The starting design is a 66-residue minibinder that lays two helices across its target, a pentapeptide repeat-containing protein from Flavobacteriaceae.

Starting design: QEELKRLMQKMKDVDERKKALWTAAADAGDRERYDKLKAEAKKRIDELDAEIGPLVDEDMAERKAQ

Target: MTNEIPKYIGDLLERYEKGEREFPNCDFEVHENLQHLTLDDSNLQGSMFFSADFTGTSFRNCNLKNCGFKCCKFERVDFTNADLSGSLLSGAEFINCKFSNAKFDGADWYGYTITTEEFVSLILNEDNES

The predicted pose of the binder on its target:
């Protein structure tokens, strides 16, 4: 059993399968392929995922506060009840995502500090609720 | 309309430069070079976002007024 922050996504996933849910401040490789994962109910607060591909991944009920998501691809991602407050979202693409009860307050969008209402109503396309 | 097109193109150009920086780090070939290029990419990407920030601020203010 280790109390170290996982360095690689494979280590995180193995610990998740064993029931761990606390993974704050991870700093993963750039360009990670993180497709089709189930990371529900996780605390990933402060973790960095620069330029990752999350296509088909689920973040339901996740604490994603202050995460780095610059240049990430989110296609068909489930953010239901996820908290992305304070996260870095510049260059992130959101395609056909679910955002029920998601929070974005204080997140960064190309240097602009957004609110949840601003992000949902002014930045996201309608296809993100389909 | 014309100003929105300029901003969208500038954001696209900035995003392409960011992608190139991340790609260079991903293609480094060894751990030491990867760590160096990743740190440099993080710094340069923050600088690029700061360059475009005032334009994004104006765009958001216009969207909120509508």
């Amino acid at each position: 059993m280790t109390n170290e922050i996982p360095k690689y996504i494979g280590d995180l996933l193995e610990r998740y399968e064993k029931g761990e849910r606390e993974f704050p401040n991870c700093d993963f490789e750039v360009h990670e392929n993180l497709q089709h994962l189930t990371l529900d109910d996780s605390n990933l607060q402060g973790s960095m995922f620069f330029s990752a591909d999350f296509t088909g991944t689920s973040f339901r009920n996740c604490n994603l506060k202050n995460c780095g998501f610059k240049c990430c691809k989110f296609e068909r991602v489930d953010f239901t009840n996820a908290d992305l407050s304070g996260s870095l979202l510049s260059g992130a693409e959101f395609i056909n995502c679910k955002f029920s009860n998601a929070k974005f307050d204080g997140a960064d969008w190309y240097g602009y500090t957004i609110t949840t209402e601003e992000f949902v109503s002014l930045i996201l396309n309608e296809d993100n609720e389909s | 309309q014309e100003e929105l097109k300029r901003l969208m193109q500038k954001m696209k150009d900035v995003d392409e430069r960011k992608k190139a920086l991340w790609t260079a780090a991903a293609d480094a070939g060894d751990r030491e070079r990867y760590d160096k290029l990743k740190a440099e990419a993080k710094k340069r990407i923050d600088e690029l976002d700061a360059e475009i920030g005032p334009l994004v601020d104006e765009d958001m203010a216009e969207r909120k007024a509508q």

On binder helix 1, Trp22 rests among the target's Val30, Phe50, Ser51 and Cys71. Helix 2 forms salt bridges with target Asp27, Glu29, Lys70 and Glu118, and both helices meet target Tyr110. All structures and changes in binding described here come from computation, not experiment. Each design mutates the baseline, meaning the best binder so far.

## Design 1

What does Tyr34→Ile/Val56→Tyr do to helix 2? Tyr34 hydrogen-bonds to target Glu29 and the Val30 backbone, while Val56 lies against target Tyr110.

Result: The pair is predicted to destabilize the complex, and no reliable pose emerges. Lost hydrogen bonds or crowding by the new ring could be responsible.

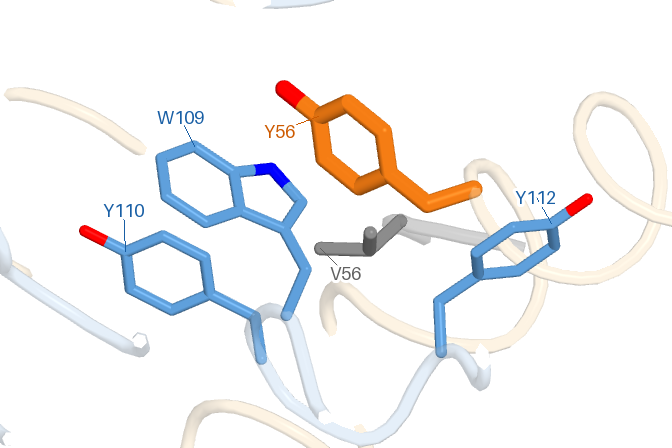
Val56→Tyr is overlaid on the baseline pose, with the old side chain gray, the new one orange, and target Trp109, Tyr110 and Tyr112 blue. Dashes in these pictures mark polar contacts in a single prediction; a bond that most other predictions lack is treated as absent in the text.

## Design 2

How does Ala25→Ser/Lys64→Asp fare? Ala25 in helix 1 grazes target Val30, and Lys64, late in helix 2, pairs with target Glu118.

Result: This design is inferior by the score. Its placement is uncertain, but reversing the charge plausibly turns attraction to target Glu118 into repulsion.

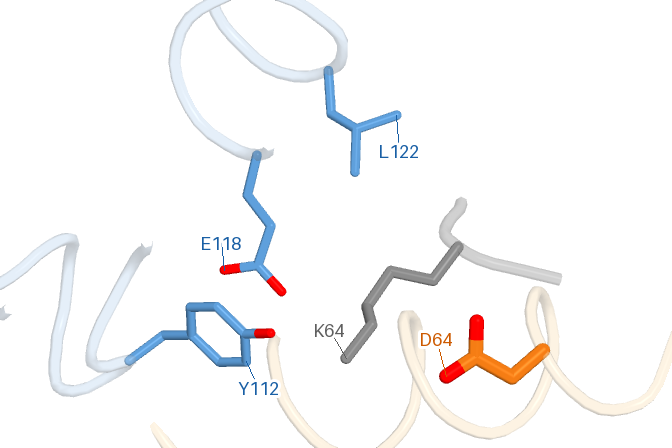
Lys64→Asp is overlaid on the baseline pose near target Tyr112, Glu118 and Leu122.

## Design 3

What follows from Lys38→Leu/Met60→Tyr/Lys64→His, all in helix 2? Lys38 bonds to target Asp27 and the Phe28 backbone, Met60 nestles against target Tyr112, Leu122 and Ile123, and Lys64 pairs with target Glu118.

Result: The model finds binding less likely and settles on no dependable pose. Removing two salt-bridging lysines may be costly on this acidic surface.

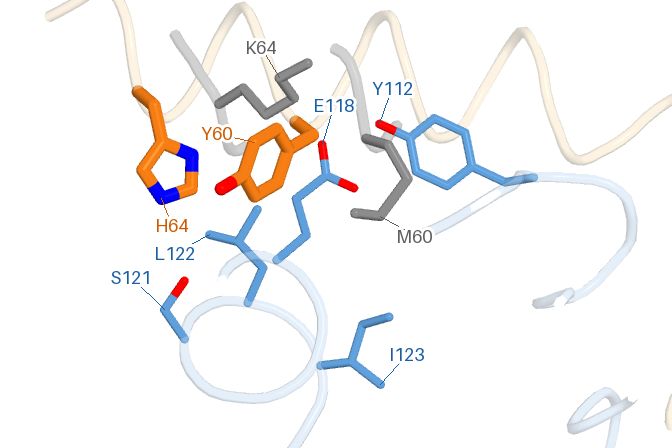
Met60→Tyr/Lys64→His is overlaid on the baseline pose by target Tyr112, Glu118 and Leu122.

## Design 4

What about Met11→His/Trp22→Glu/Tyr34→His? Met11 in helix 1 touches target Tyr110, Trp22 covers the patch around target Phe50, and Tyr34 bonds to target Glu29.

Result: These mutations are predicted to destabilize the complex, leaving its arrangement unclear. Glutamate probably suits a largely nonpolar patch with acidic neighbours poorly.

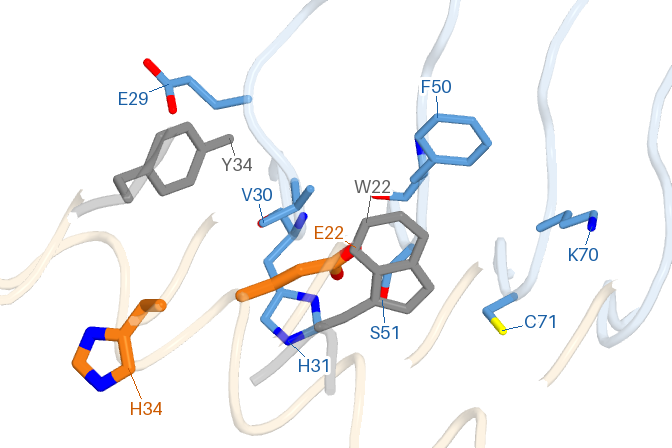
Trp22→Glu/Tyr34→His is overlaid on the baseline pose beside target Glu29, Val30, Phe50 and Cys71.

## Design 5

What happens with Trp22→Tyr/Ala41→Ser? Trp22 spans target Val30, Phe50, Ser51 and Cys71, whereas Ala41 in helix 2 has no lasting contact.

Result: The design is far superior by the score and becomes the baseline. The pose shifts, with Tyr22 against target Val30 and Ser41 brushing target Phe50. Binder Met8 and Met11 gain target Tyr110 and Ser90 respectively, and binder Asp15 moves its hydrogen bond from target Tyr110 to Ser51. The smaller ring may let the helices reseat, although neither mutation is tested alone.

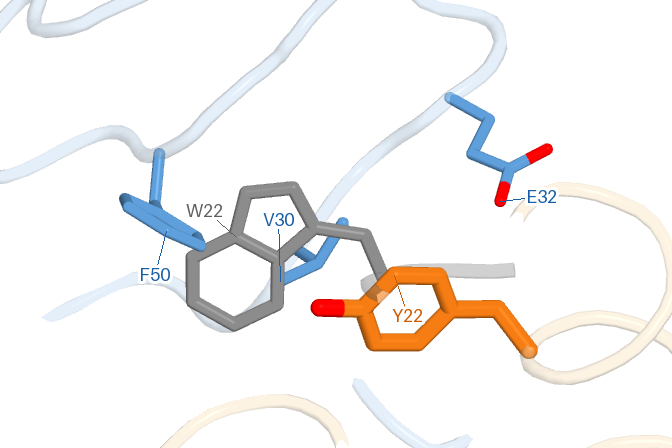
Trp22→Tyr appears near target Val30, Glu32 and Phe50, with the old binder overlaid on the new pose.

## Design 6

How does the complex respond to Lys38→Tyr/Asp49→Tyr/Lys64→Trp? These helix 2 residues form salt bridges with target Glu29, Lys70 and Glu118 respectively.

Result: Binding is far less likely, by the model, and no trustworthy pose is found. Trading three charge pairs for bulky rings probably sacrifices both attraction and fit.

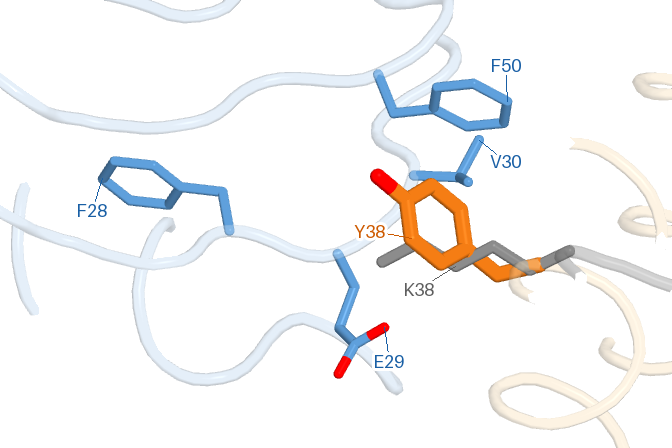
Lys38→Tyr is overlaid on the baseline pose near target Glu29, Val30 and Phe50.

## Design 7

What does Asp15→Asn/Arg44→Lys change? Asp15 in helix 1 touches target Phe50 and hydrogen-bonds to Ser51, while Arg44 in helix 2 has no steady partner.

Result: The pair is predicted to stabilize the complex and is carried forward. Asn15 keeps the bond to target Ser51 and meets Cys71, and binder Lys19 gains a bond to the target's Ser51 backbone. A neutral amide may be easier to bury than a carboxylate, though a contribution from Lys44 cannot be excluded.

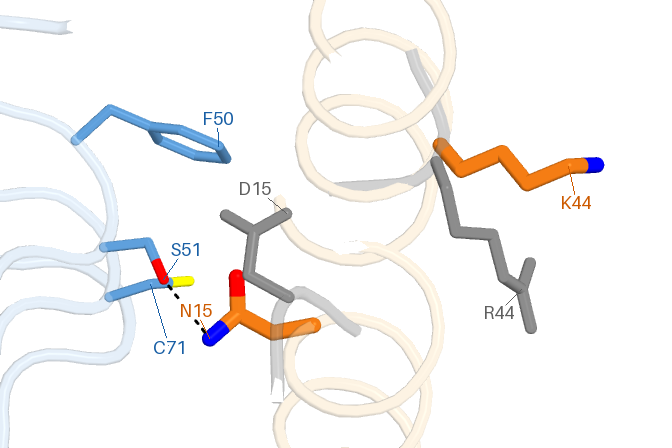
Asp15→Asn/Arg44→Lys is shown with target Phe50, Ser51 and Cys71.

## Design 8

Where does Asn15→Leu/Asp46→Ser/Asp49→Met lead? Asn15 bonds to target Ser51, both helix 2 aspartates pair with target Lys70, and Asp49 also bonds to target Ser90.

Result: The design is far inferior by the score and cannot be placed reliably. Depriving target Lys70 of both acidic partners is one likely cost, and leucine cannot replace the amide's hydrogen bond.

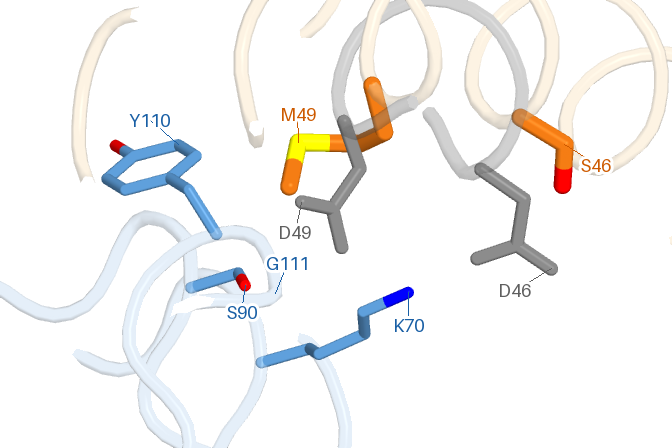
Asp46→Ser/Asp49→Met is overlaid on the baseline pose by target Lys70, Ser90 and Tyr110.

## Design 9

What comes of Lys38→Ala/Lys42→Val? Both helix 2 lysines lie against target Phe50, with Lys38 now bonding to target Glu32 and the Glu29 backbone, and Lys42 to that glutamate's side chain.

Result: By the model, this design is less likely to bind. Ala38 touches target Val30 and Val42 keeps target Phe50, but nonpolar contact apparently fails to repay the lost polar bonds.

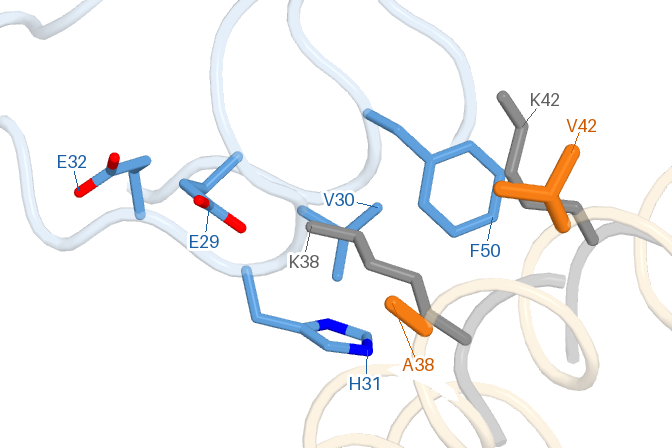
Lys38→Ala/Lys42→Val is shown with target Glu29, Val30, Glu32 and Phe50.

## Design 10

How does Lys38→His/Met60→Tyr compare? Lys38 pairs with target Glu32, and Met60 fits among target Tyr112, Glu118 and Ile123.

Result: The mutations are predicted to destabilize the complex greatly, and the pose is in doubt. Histidine is shorter than lysine and mostly neutral, so it may lose the salt bridge, while tyrosine may fit less readily than flexible methionine.

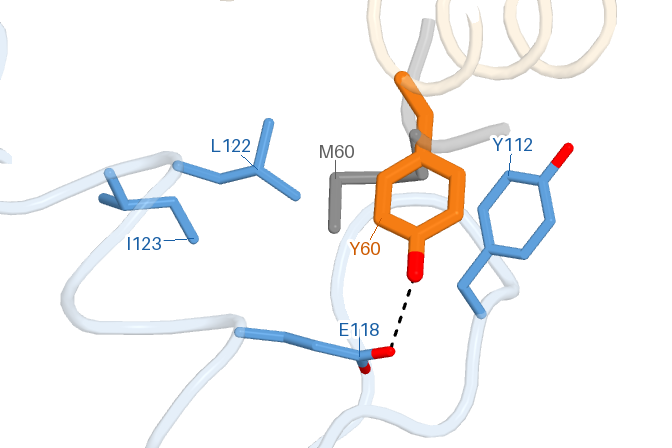
Met60→Tyr appears beside target Tyr112, Glu118, Leu122 and Ile123.

## Design 11

What is the effect of Tyr22→Trp/Lys42→Ile? Tyr22 now leans on target Glu32, and Lys42 engages target Glu29 and Phe50.

Result: The design is about level by the score, so the baseline stays. Trp22 contacts target Phe50 and Ser51, Ile42 retains target Phe50, and binder Arg31 picks up a salt bridge to target Glu29. These contacts may offset the loss of the lysine.

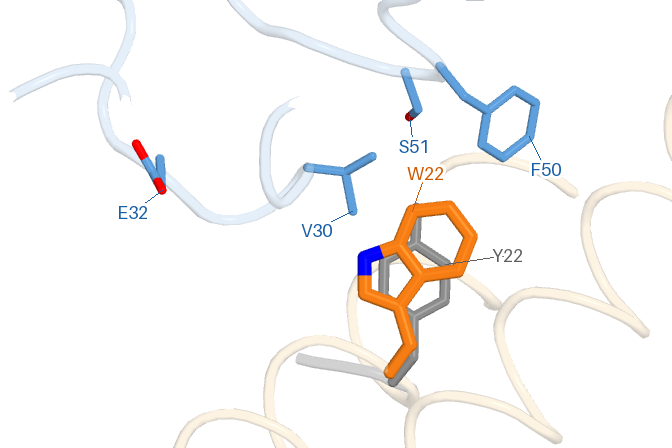
Tyr22→Trp is shown with target Val30, Glu32, Phe50 and Ser51.

## Design 12

What does Gln1→Met/Lys38→Tyr bring? Gln1, at the binder's tip, only skims target Glu126, whereas Lys38 bonds to target Glu32 and the Glu29 backbone.

Result: This design is far inferior by the score. Met1 has no steady contact, and Tyr38 lies on target Glu29 and Phe50 without either polar bond. Since position 1 is peripheral, losing Lys38 is the likelier cause.

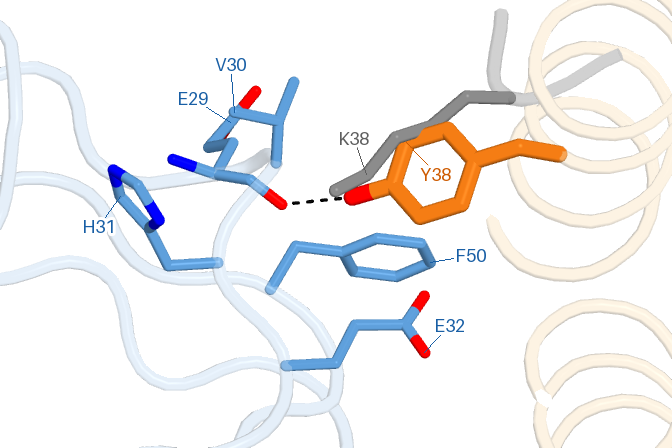
Lys38→Tyr appears among target Glu29, Glu32 and Phe50.

## Design 13

What happens with Lys5→Asn/Tyr22→Glu/Asp49→Pro? Lys5 in helix 1 has no regular partner, Tyr22 touches target Glu32, and Asp49 bonds to target Lys70 and Ser90.

Result: The model makes binding much less likely and offers no credible pose. Proline may disrupt helix 2 as well as removing those bonds, and Glu22 may repel target Glu32.

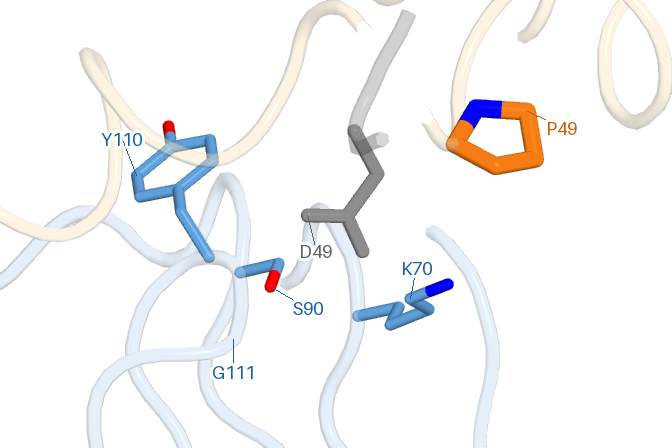
Asp49→Pro is overlaid on the baseline pose near target Lys70, Ser90 and Tyr110.

## Design 14

How does Lys12→Tyr/Ser41→Asp fare? Lys12 in helix 1 forms a salt bridge with target Glu93, and Ser41 just reaches target Phe50.

Result: The pair is predicted to destabilize the complex severely. Tyr12 merely brushes target Cys71, Gly91 and Glu93, and Asp41 finds no lasting contact. The lost salt bridge and the extra negative charge could both contribute.

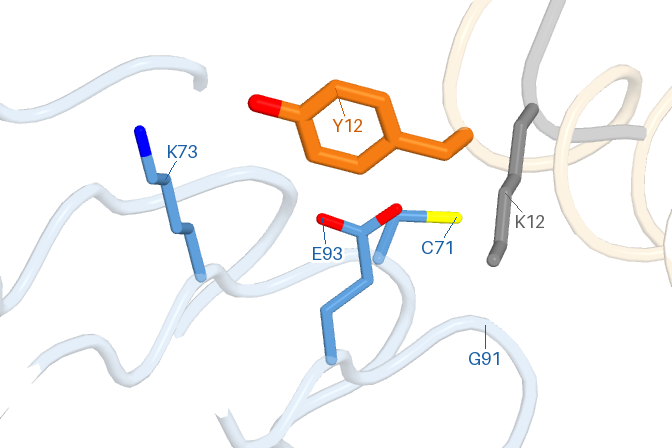
Lys12→Tyr is shown with target Cys71, Lys73, Gly91 and Glu93.

## Design 15

What follows from Gln1→Asn/Glu2→Val/Met8→Gln? Gln1 grazes target Glu126, Glu2 begins helix 1 without a steady contact, and Met8 rests on target Tyr110.

Result: The design is superior by the score and becomes the baseline. Gln8 still meets target Tyr110, while Asn1 and Val2 have no stable partners. Binder Thr23 gains target Glu32, but binder Arg63 loses a salt bridge to target Glu126. The contacts do not clearly explain the gain.

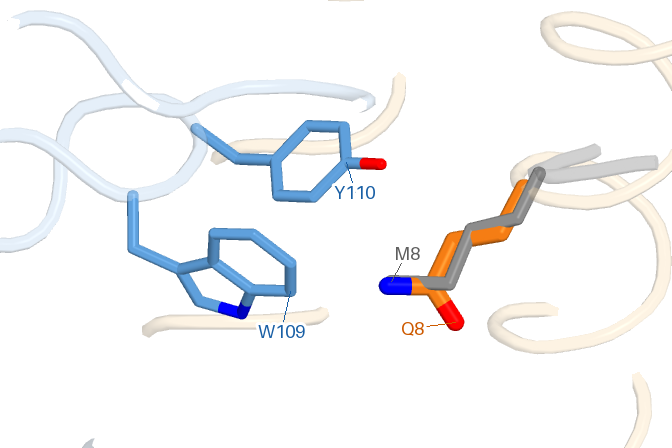
Met8→Gln appears beside target Trp109 and Tyr110.

## Design 16

What about Lys12→His/Val56→Tyr? Lys12 pairs with target Glu93, and Val56 sits against target Tyr110 and Tyr112.

Result: Binding is far less likely, by the model, with no well-defined pose. Histidine probably weakens the charge pair, and a large ring may crowd the target's two tyrosines.

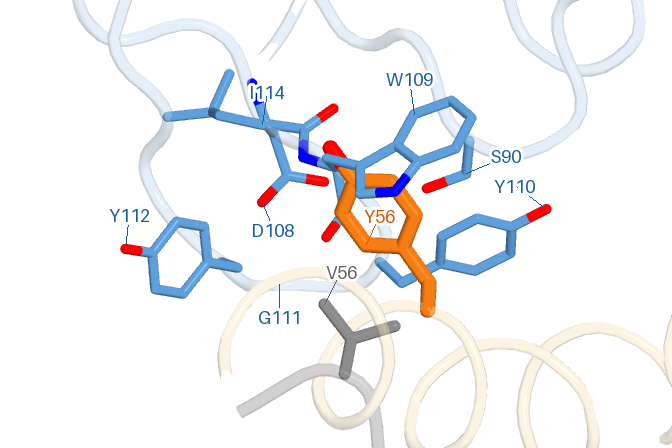
Val56→Tyr is overlaid on the baseline pose among target Trp109, Tyr110 and Tyr112.

## Design 17

What does Val2→Ile/Asp57→Ala do? Val2 has no consistent contact, and Asp57 in helix 2 lightly touches target Tyr112.

Result: Predicted stability is essentially unchanged, and the baseline stays. Ile2 remains unengaged and Ala57 still skims target Tyr112. Some contacts rearrange elsewhere, but both positions seem too peripheral to matter much.

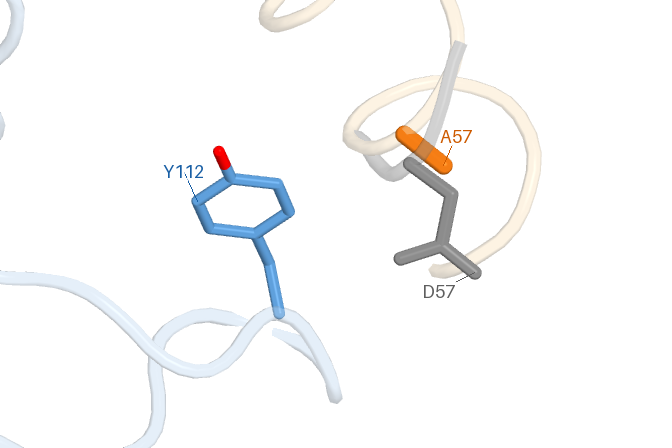
Asp57→Ala is shown beside target Tyr112.

## Design 18

How does Lys19→Thr/Lys38→Leu/Asp49→Leu compare? Lys19 in helix 1 bonds to the target's Ser51 backbone, while Lys38 and Asp49 pair with target Glu32 and Lys70 respectively.

Result: It is inferior by the score. Thr19 hydrogen-bonds to target Ser51, Leu38 lies on target Val30 and Phe50, and Leu49 meets target Lys70, Ser90 and Tyr110. The leucines fit, but their packing seemingly cannot replace the salt bridges.

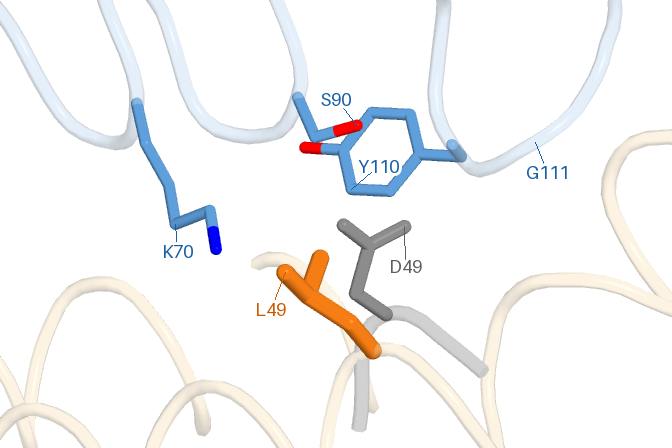
Asp49→Leu appears with target Lys70, Ser90 and Tyr110.

## Design 19

What comes of Gln8→Thr/Met60→Trp? Gln8 rests on target Tyr110, and Met60 on target Tyr112, Glu118 and Leu122.

Result: The pair is predicted to destabilize the complex greatly. Trp60 keeps the same neighbours, Thr8 hardly reaches target Tyr110, and binder Met11 loses target Ser90. A looser helix 1 or an awkward fit for tryptophan could explain the drop.

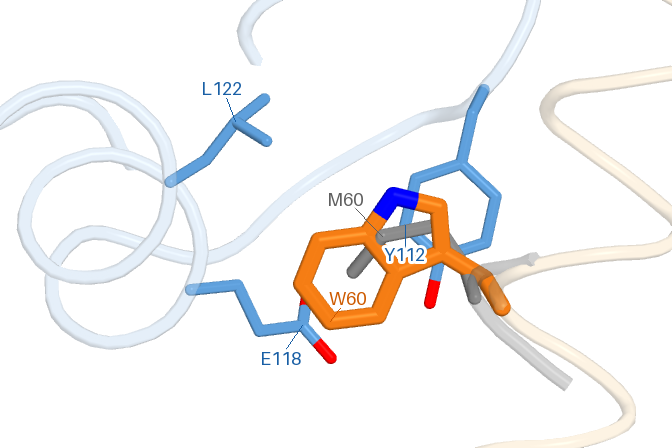
Met60→Trp is shown with target Tyr112, Glu118 and Leu122.

## Which design is best, and what does this target want?

Design 15 is the best overall and is far superior to the start by the score. It carries Gln1→Asn/Glu2→Val/Met8→Gln/Asp15→Asn/Trp22→Tyr/Ala41→Ser/Arg44→Lys.

Final design: NVELKRLQQKMKDVNERKKALYTAAADAGDRERYDKLKAESKKKIDELDAEIGPLVDEDMAERKAQ

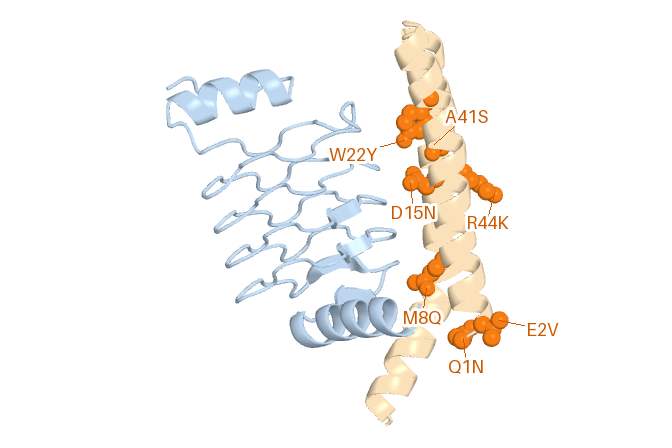
The whole final complex has the target in pale blue, the binder in pale orange, and the side chains that differ from the start as orange spheres.

Because mutations always come in groups, preferences at single positions are inferences. The predictions most consistently favor matched charges: binder Lys38 facing target Glu32, binder Lys12 facing target Glu93, and binder Asp49, supported by Asp46, facing target Lys70. Every design replacing one of these, or binder Lys64, scores lower. Binder Lys42 appears more negotiable.

Along helix 1, the predictions favor a neutral hydrogen-bonding residue at position 15 beside target Ser51, and an aromatic ring at 22. Binder Gln8, Met11, Ile52 and Val56 surround target Tyr110, while binder Ile45 covers target Phe50 and Cys71. A compact nonpolar side chain seems to suit position 56, and a flexible one suits 60, beside target Tyr112 and Leu122.

The binder changes to avoid, by these predictions, are bulky rings at 56 and 60, glutamate at 22, proline within helix 2, and nonpolar or aromatic replacements for the salt-bridging residues at 12, 38 and 49.